Q: The target is a biotin/lipoyl-binding protein from a Clostridiaceae bacterium.

Target sequence: MKTYKVSVNDKEYIVKLEEVDADTAVAQSAAPAAQTVQPTAAASGEGERITAPLQGVILKLHVQPGTAVKSGDIVLIIEAMKLENEVVAPRDGVVQEVFVKEGQTVDAEDALYSLV

Starting minibinder: GLPFSNDPDSEDTQGVFRENPDLKKMYDEIYAAYKAGKVTREIRRKQQRFNRRLMRLLRQWWRRNGPAVARRRAAQ

Folding the sequences together gives this model.
Amino acid sequence: MKTYKVSVNDKEYIVKLEEVDADTAVAQSAAPAAQTVQPTAAASGEGERITAPLQGVILKLHVQPGTAVKSGDIVLIIEAMKLENEVVAPRDGVVQEVFVKEGQTVDAEDALYSLV
Amino acid sequence: GLPFSNDPDSEDTQGVFRENPDLKKMYDEIYAAYKAGKVTREIRRKQQRFNRRLMRLLRQWWRRNGPAVARRRAAQ
């Protein structure tokens, strides 16, 4: 009999696996892992929302839903403080949703896009 | 959005610049680089630092002055 201990986000799950001929217990039902409410960066569709650093106007949008990006790639440009402000991807990922369009006015902390 | 403005001509931003002349100098240096067409990676990094500092100082400024300013603007 082998027991596995898995730690996810400070949660522990115990999975018991039995290999017996006469008396079989299904260990899969002993660990309701689906009750964890803290999915970490899962591709299940909810991404990290990236927000505007300043109030301004979207000058250029370089991505659309489904675009793959690398850390540091320019995602969009905002005119703010009479300057062009490059908004770059904070990490590698795929753009899930874009909440803005070119020419749109945004306030600081408005969601711009989401990243998974 | 936010109750304060980062417009460089706004009362809010002018108040922060008055209290933080080094931040105003930083903005002027960045702006001059754009006007000269000499925007380097270093200038873009400085711009990101400027933006973060400005927003932090605007929040602090608003905490001190915002209730009175909000009442005046709502009455207009």

A: All structures and outcomes here are inferred from computer predictions, not measured.

Q: The first swap is D9E. Binder Asp9 sits in a loop and forms a salt bridge with target Lys82. What does a longer acid do?

A: The design ranks about the same, so the starting binder remains the parent sequence. Glu9 makes the same salt bridge, probably because the flexible lysine can meet either acid.

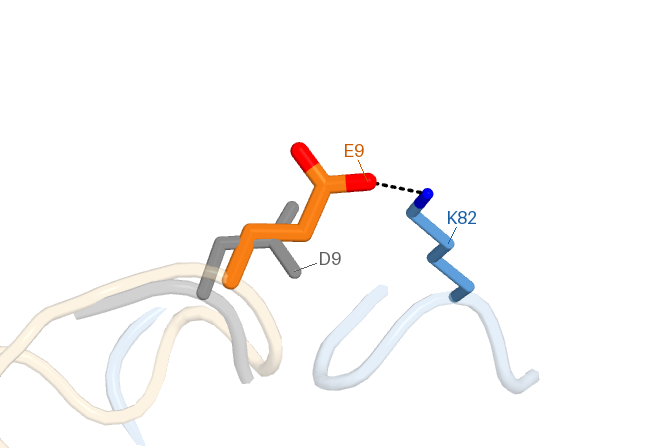
D9E beside target Lys82, with the old side chain gray, the new one orange and the target residue blue. Here and below, any dashes link polar atoms that lie close in one sampled model; the text goes by what most predictions agree on, which may be fewer bonds.

Q: What about M55I, where binder Met55 in helix 3 rests against target Leu54?

A: Predicted affinity holds steady, and the swap is not kept. Ile55 still meets target Leu54 and also reaches target Ala108, suggesting that either hydrophobic shape serves this patch.

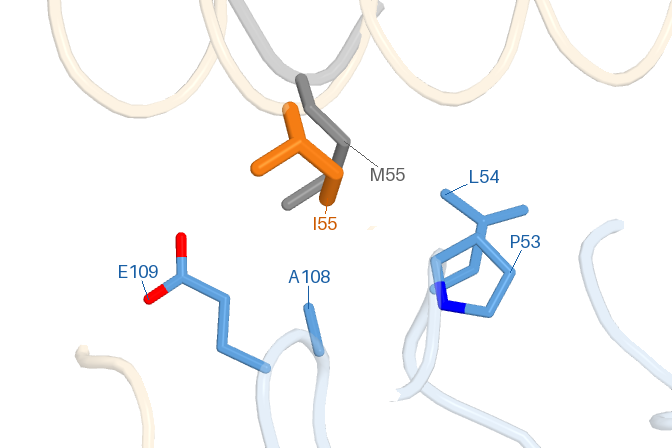
M55I with target Pro53, Leu54, Ala108 and Glu109.

Q: In helix 2, binder Tyr34 lies against target Leu83 and Glu84 and hydrogen-bonds to the Glu84 backbone. How does Y34R fare?

A: It is predicted to strengthen binding, and this design becomes the parent sequence. Arg34 preserves those contacts and adds a salt bridge to target Glu86. Meanwhile, binder Arg44 loses its own bridge to Glu86, and binder Leu2 and Ile30 ease away from target Ala108 and Leu83, respectively. Arginine may win despite these losses because one side chain supplies packing, a hydrogen bond and a positive charge beside an acidic strand.

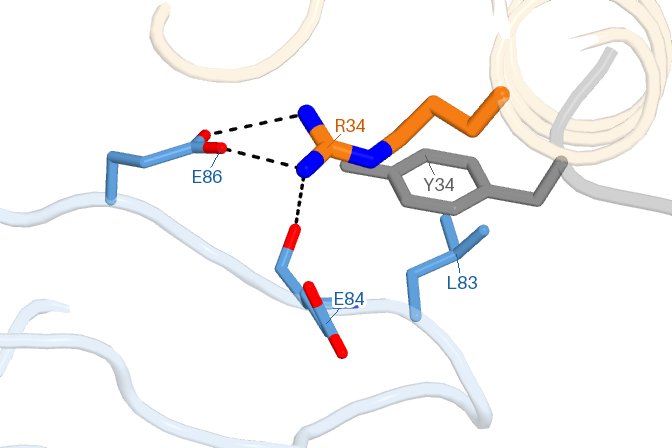
Y34R with target Leu83, Glu84 and Glu86.

Q: Binder Pro8, in the loop, nestles against target Met81 and Lys82. What happens with P8K?

A: The ranking hardly moves, so proline stays. Lys8 touches the same pair, which suggests the ring is not essential. Elsewhere, binder Phe17 gains contact with target Met81 as binder Asn6 loses it, and binder Arg34 comes off target Leu83.

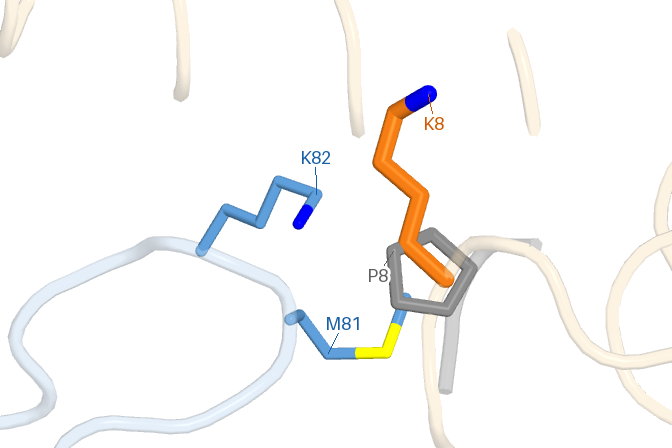
P8K with target Met81 and Lys82.

Q: And D12E? Binder Asp12, in helix 1, has no consistent contact with the target.

A: Predicted affinity rises sharply, and D12E joins Y34R in the parent sequence. Glu12 has no consistent contact either, and the only interface change is that binder Asn6 stops leaning on target Met81, so the contacts do not explain the gain. Glutamate generally favors helices more than aspartate does and might steady helix 1, but that is a guess.

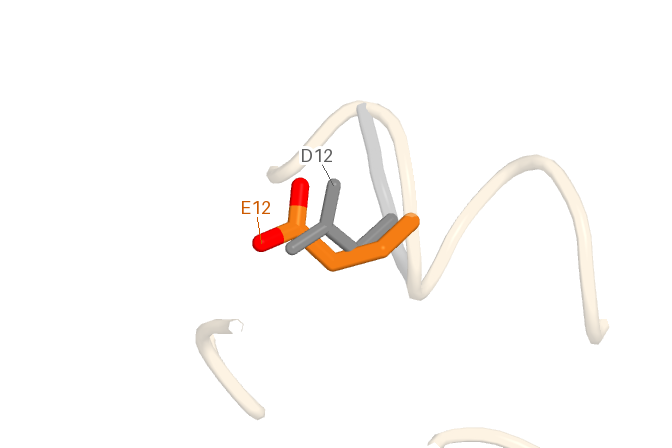
D12E, with the old binder laid onto the new pose and no target residue near enough to draw.

Q: D22E makes the same exchange in helix 2, where binder Asp22 also lacks a lasting target contact. What follows?

A: This design ranks level with the parent sequence and is set aside. Glu22 finds no partner on the target. The effect of lengthening an acid evidently depends on where it sits.

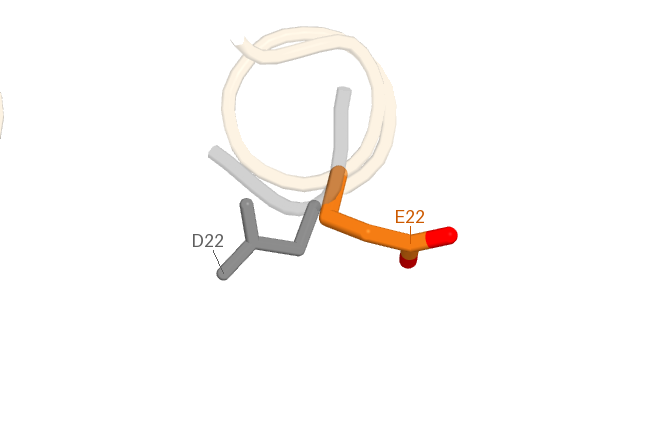
D22E, with no target residue close enough to show.

Q: Binder Ser5, in the loop, only grazes target Gln55. How does S5T do?

A: Predicted binding is essentially unchanged, and serine remains. Thr5 does form a hydrogen bond to Gln55, but such a bond may gain little over the ones both groups could make with water.

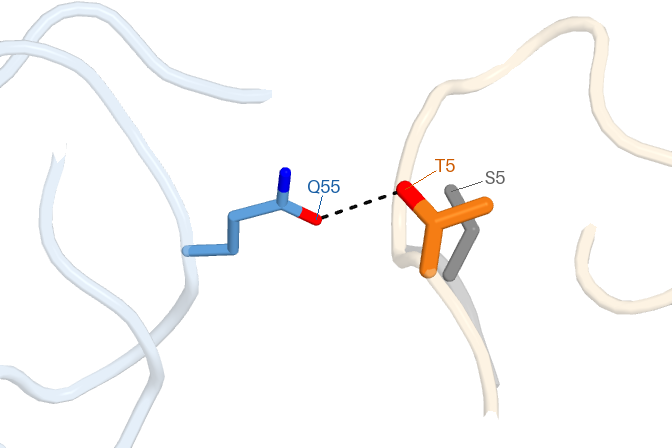
S5T with target Gln55.

Q: Its neighbor, binder Asn6, fits against target Leu54 and Gln55 and hydrogen-bonds to the Gln55 backbone. What does N6W do?

A: It gives a much poorer predicted binder and is dropped. Trp6 touches both residues plus target Met81, and now bonds to Gln55 through its own backbone. Binder Met55 loses target Leu54, while binder Ile30 regains target Leu83. The large ring probably cannot reproduce the asparagine's polar fit and may disturb the packing nearby.

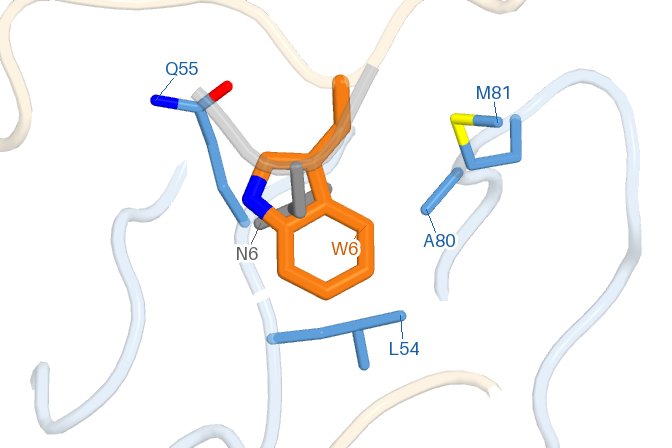
N6W with target Leu54, Gln55, Ala80 and Met81.

Q: In helix 3, binder Asn51 contacts target Leu54 and hydrogen-bonds to target Asn85. What about N51L?

A: Predicted affinity falls steeply, so the parent sequence keeps Asn51. Leu51 sits against both target residues, and binder Ile30 again reaches target Leu83, but the hydrogen bond is gone. Leucine is similar in size, so the likely cost is covering the polar Asn85 without offering it a partner.

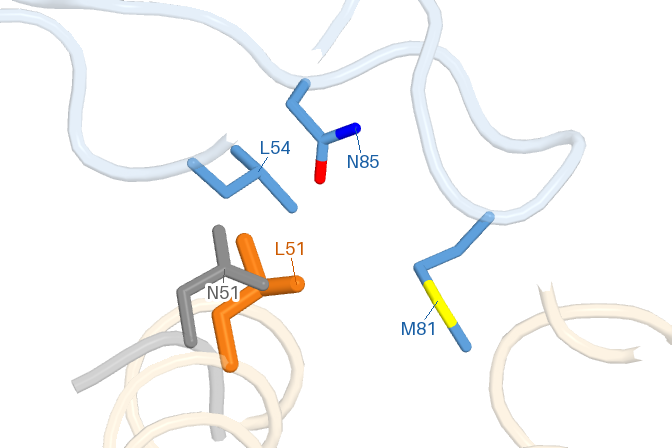
N51L with target Leu54, Met81 and Asn85.

Q: Binder Ala75, at the end of helix 3, makes no regular contact with the target. Does A75S matter?

A: It leaves the ranking about where it was and is not carried forward. Ser75 does not engage the target either, so its hydroxyl presumably has little to add.

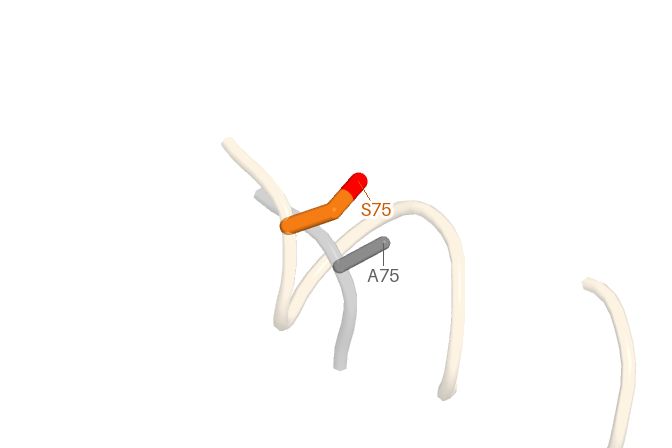
A75S, with no target residue within drawing range.

Q: N6T returns to binder Asn6, with its packing against target Leu54 and Gln55 and its bond to the Gln55 backbone. How does threonine compare?

A: The design ranks far worse and is discarded. Thr6 only brushes target Leu54, Gln55 and Met81, and the hydrogen bond disappears, although binder Met55 picks up target Ala108. With both a large aromatic and a small polar residue faring badly, this position seems to need the reach and geometry of asparagine's amide.

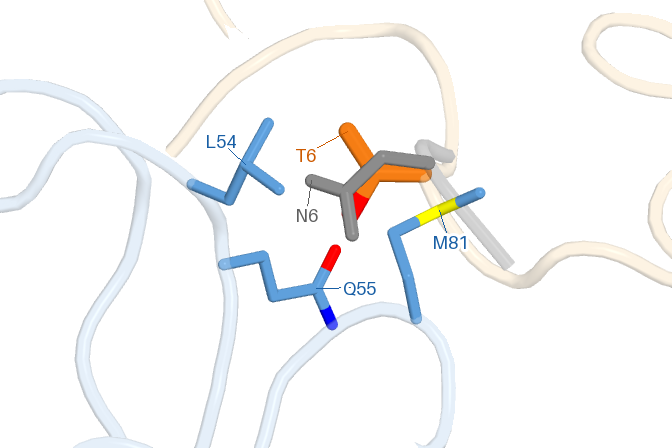
N6T with target Leu54, Gln55 and Met81.

Q: Binder Leu2, in the opening loop, lightly touches target Asp107 and Ala108. What comes of L2V?

A: There is no appreciable change in predicted affinity, and the parent sequence stands. Val2 settles against Ala108, while binder Gly1 loses its backbone hydrogen bond to Asp107. The two effects may offset each other.

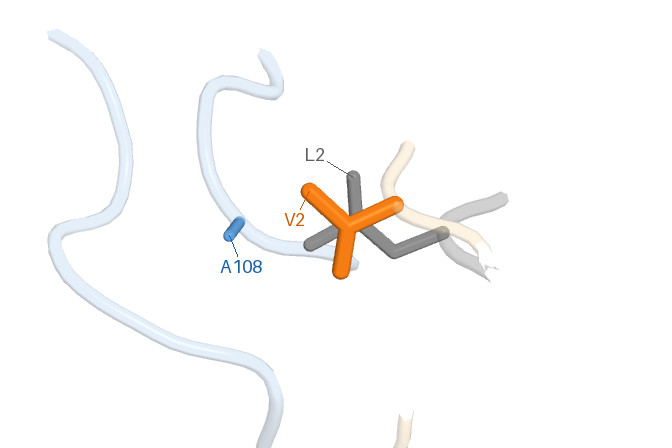
L2V with target Ala108.

Q: And K35R, in helix 2, where binder Lys35 has no stable target partner?

A: It is neither a better nor a poorer predicted binder, so lysine stays. Arg35 keeps the charge and, unlike the arginine next door, makes no lasting contact, which probably accounts for the tie.

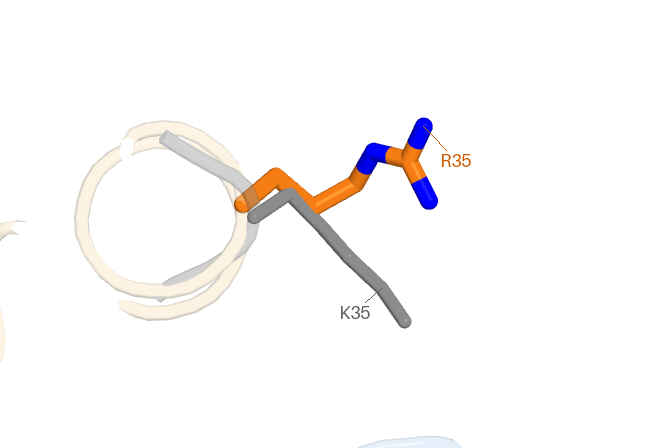
K35R, with the old binder overlaid on the new pose and no target residue near enough to draw.

Q: Binder Gly1 hydrogen-bonds through its backbone to target Asp107. What happens when G1Y gives it a side chain?

A: The swap is predicted to weaken binding greatly and is left out. Tyr1 merely skims Asp107, without the hydrogen bond. That bond also vanishes with L2V at no apparent cost, so the ring's bulk or the loss of glycine's flexibility may matter more.

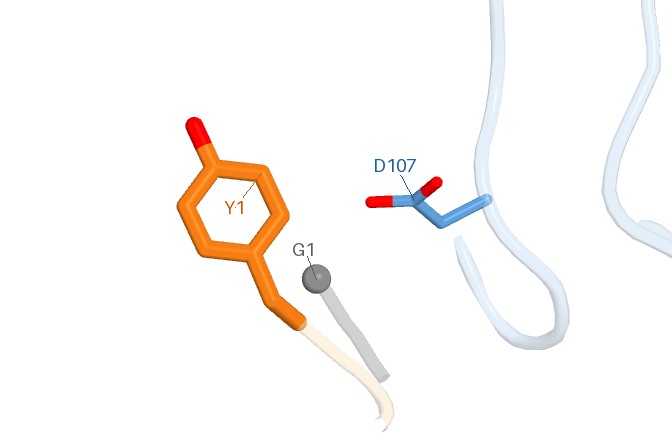
G1Y with target Asp107.

Q: How about L2P, replacing binder Leu2 and its glancing contacts with target Asp107 and Ala108?

A: This design ranks better and becomes the parent sequence, carrying L2P, D12E and Y34R. Pro2 rests on Ala108, and binder Gly1 gives up its bond to Asp107. Valine makes the same trade without a gain, so contacts alone do not explain the difference. Proline restricts the backbone and may hold the loop in a shape that suits the target.

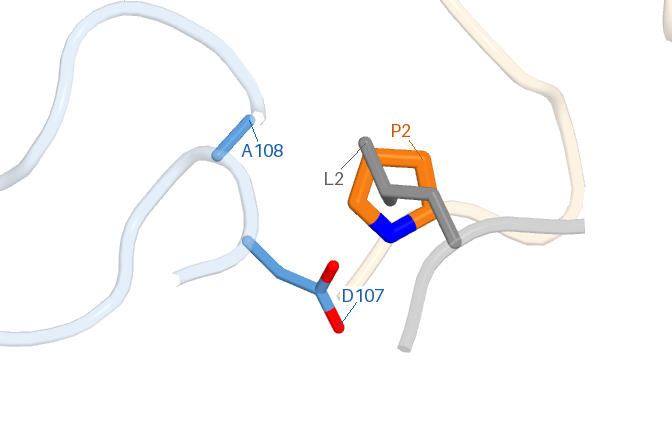
L2P with target Asp107 and Ala108.

Q: Binder Tyr31, in helix 2, presses on target Leu83. What does Y31L bring?

A: Predicted binding stays much the same, and tyrosine is retained. Leu31 still covers Leu83, now joined by binder Ile30. Nonpolar surface appears to count here more than the ring or its hydroxyl.

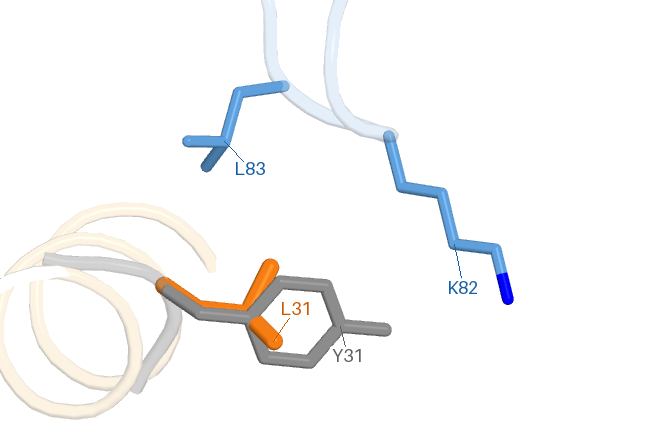
Y31L with target Lys82 and Leu83.

Q: The binder's own Leu54, in helix 3, lies against target Met81. How does L54V rank?

A: About equal to the parent sequence, which is unchanged. Val54 still reaches Met81, so a somewhat shorter hydrophobic side chain seems sufficient.

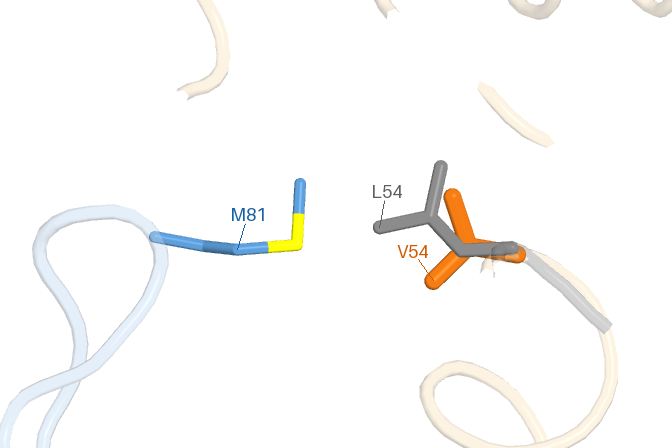
Binder swap L54V with target Met81.

Q: Farther along helix 3, binder Pro67 has no persistent target contact. What is the effect of P67A?

A: Predicted affinity barely shifts, and the swap is not adopted. Ala67 makes no persistent contact either. Alanine usually suits a helix better than proline, but this stretch may have little bearing on the interface.

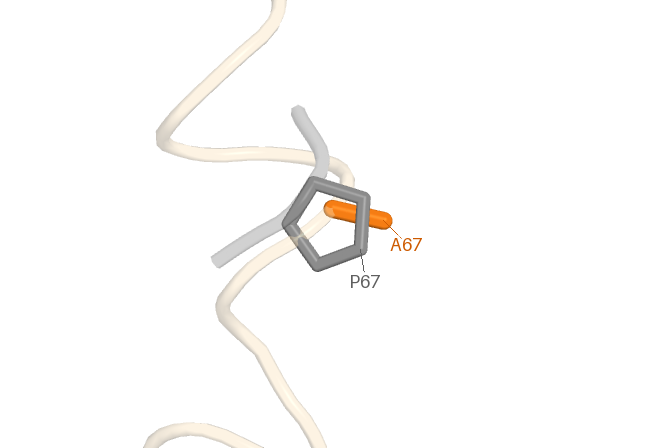
P67A, with no target residue close enough to appear.

Q: What about L54A, again at the binder leucine that meets target Met81?

A: It is a far poorer predicted binder, so leucine stays. Ala54 no longer holds on to the target, and other contacts shift. Binder Pro2 trades target Ala108 for Gln55 and Asp107, binder Asn6 trades target Leu54 for Met81, and binder Arg34 loses target Leu83. Since valine is tolerated, alanine is probably too short to support Met81, letting the interface rearrange.

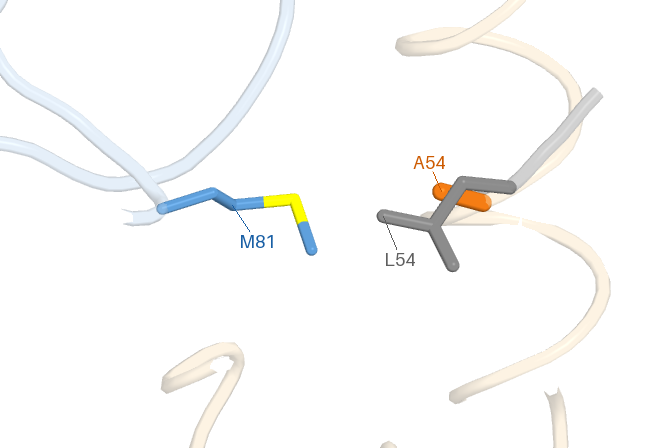
Binder swap L54A with target Met81.

Q: Which design is best overall?

A: The one combining L2P, D12E and Y34R. It ranks far better than the start, and its interface is predicted with confidence.

Its sequence is: GPPFSNDPDSEETQGVFRENPDLKKMYDEIYAARKAGKVTREIRRKQQRFNRRLMRLLRQWWRRNGPAVARRRAAQ

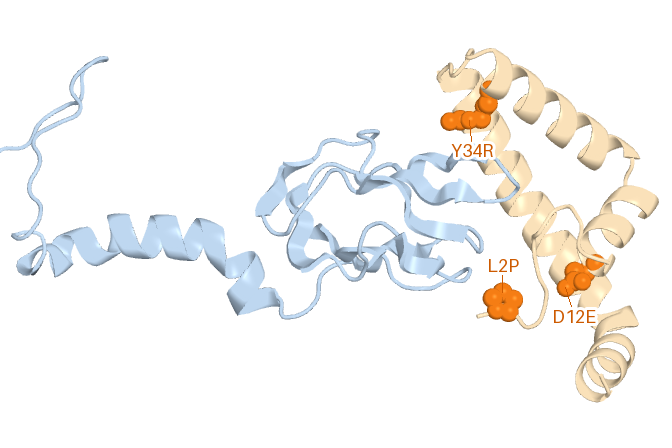
The whole final complex, with the target pale blue, the binder pale orange and the side chains changed by L2P, D12E and Y34R as orange spheres.

Q: What does this target want from a binder?

A: The predictions favor hydrophobic cover for target Met81 and Leu83. Binder Pro8, Tyr27, Phe50 and Leu54 meet the methionine, while Tyr27, Tyr31 and Arg34 meet the leucine. Binder Met55 adds nonpolar contact with target Leu54. There is some latitude, since the binder tolerates lysine at 8, leucine at 31, valine at 54 and isoleucine at 55.

They also favor well-placed polar groups, especially binder Asn6 for the target's Gln55 backbone and binder Asn51 for target Asn85. Arginine is preferred over tyrosine at binder position 34, where it reaches target Glu86 and the Glu84 backbone, and either acid at binder position 9 pairs with target Lys82. Binder Tyr27 bonds to the target's Met81 backbone, and binder Gln47 to its Glu84 backbone and Asn85, though no swap tests these two. Proline at binder position 2 and glutamate at 12 are favored too, possibly for their effect on the binder's own shape.

The binder changes that the predictions argue against are replacing either interface asparagine, shrinking position 54 to alanine and putting a bulky tyrosine at position 1. An added contact alone does not promise stronger predicted binding.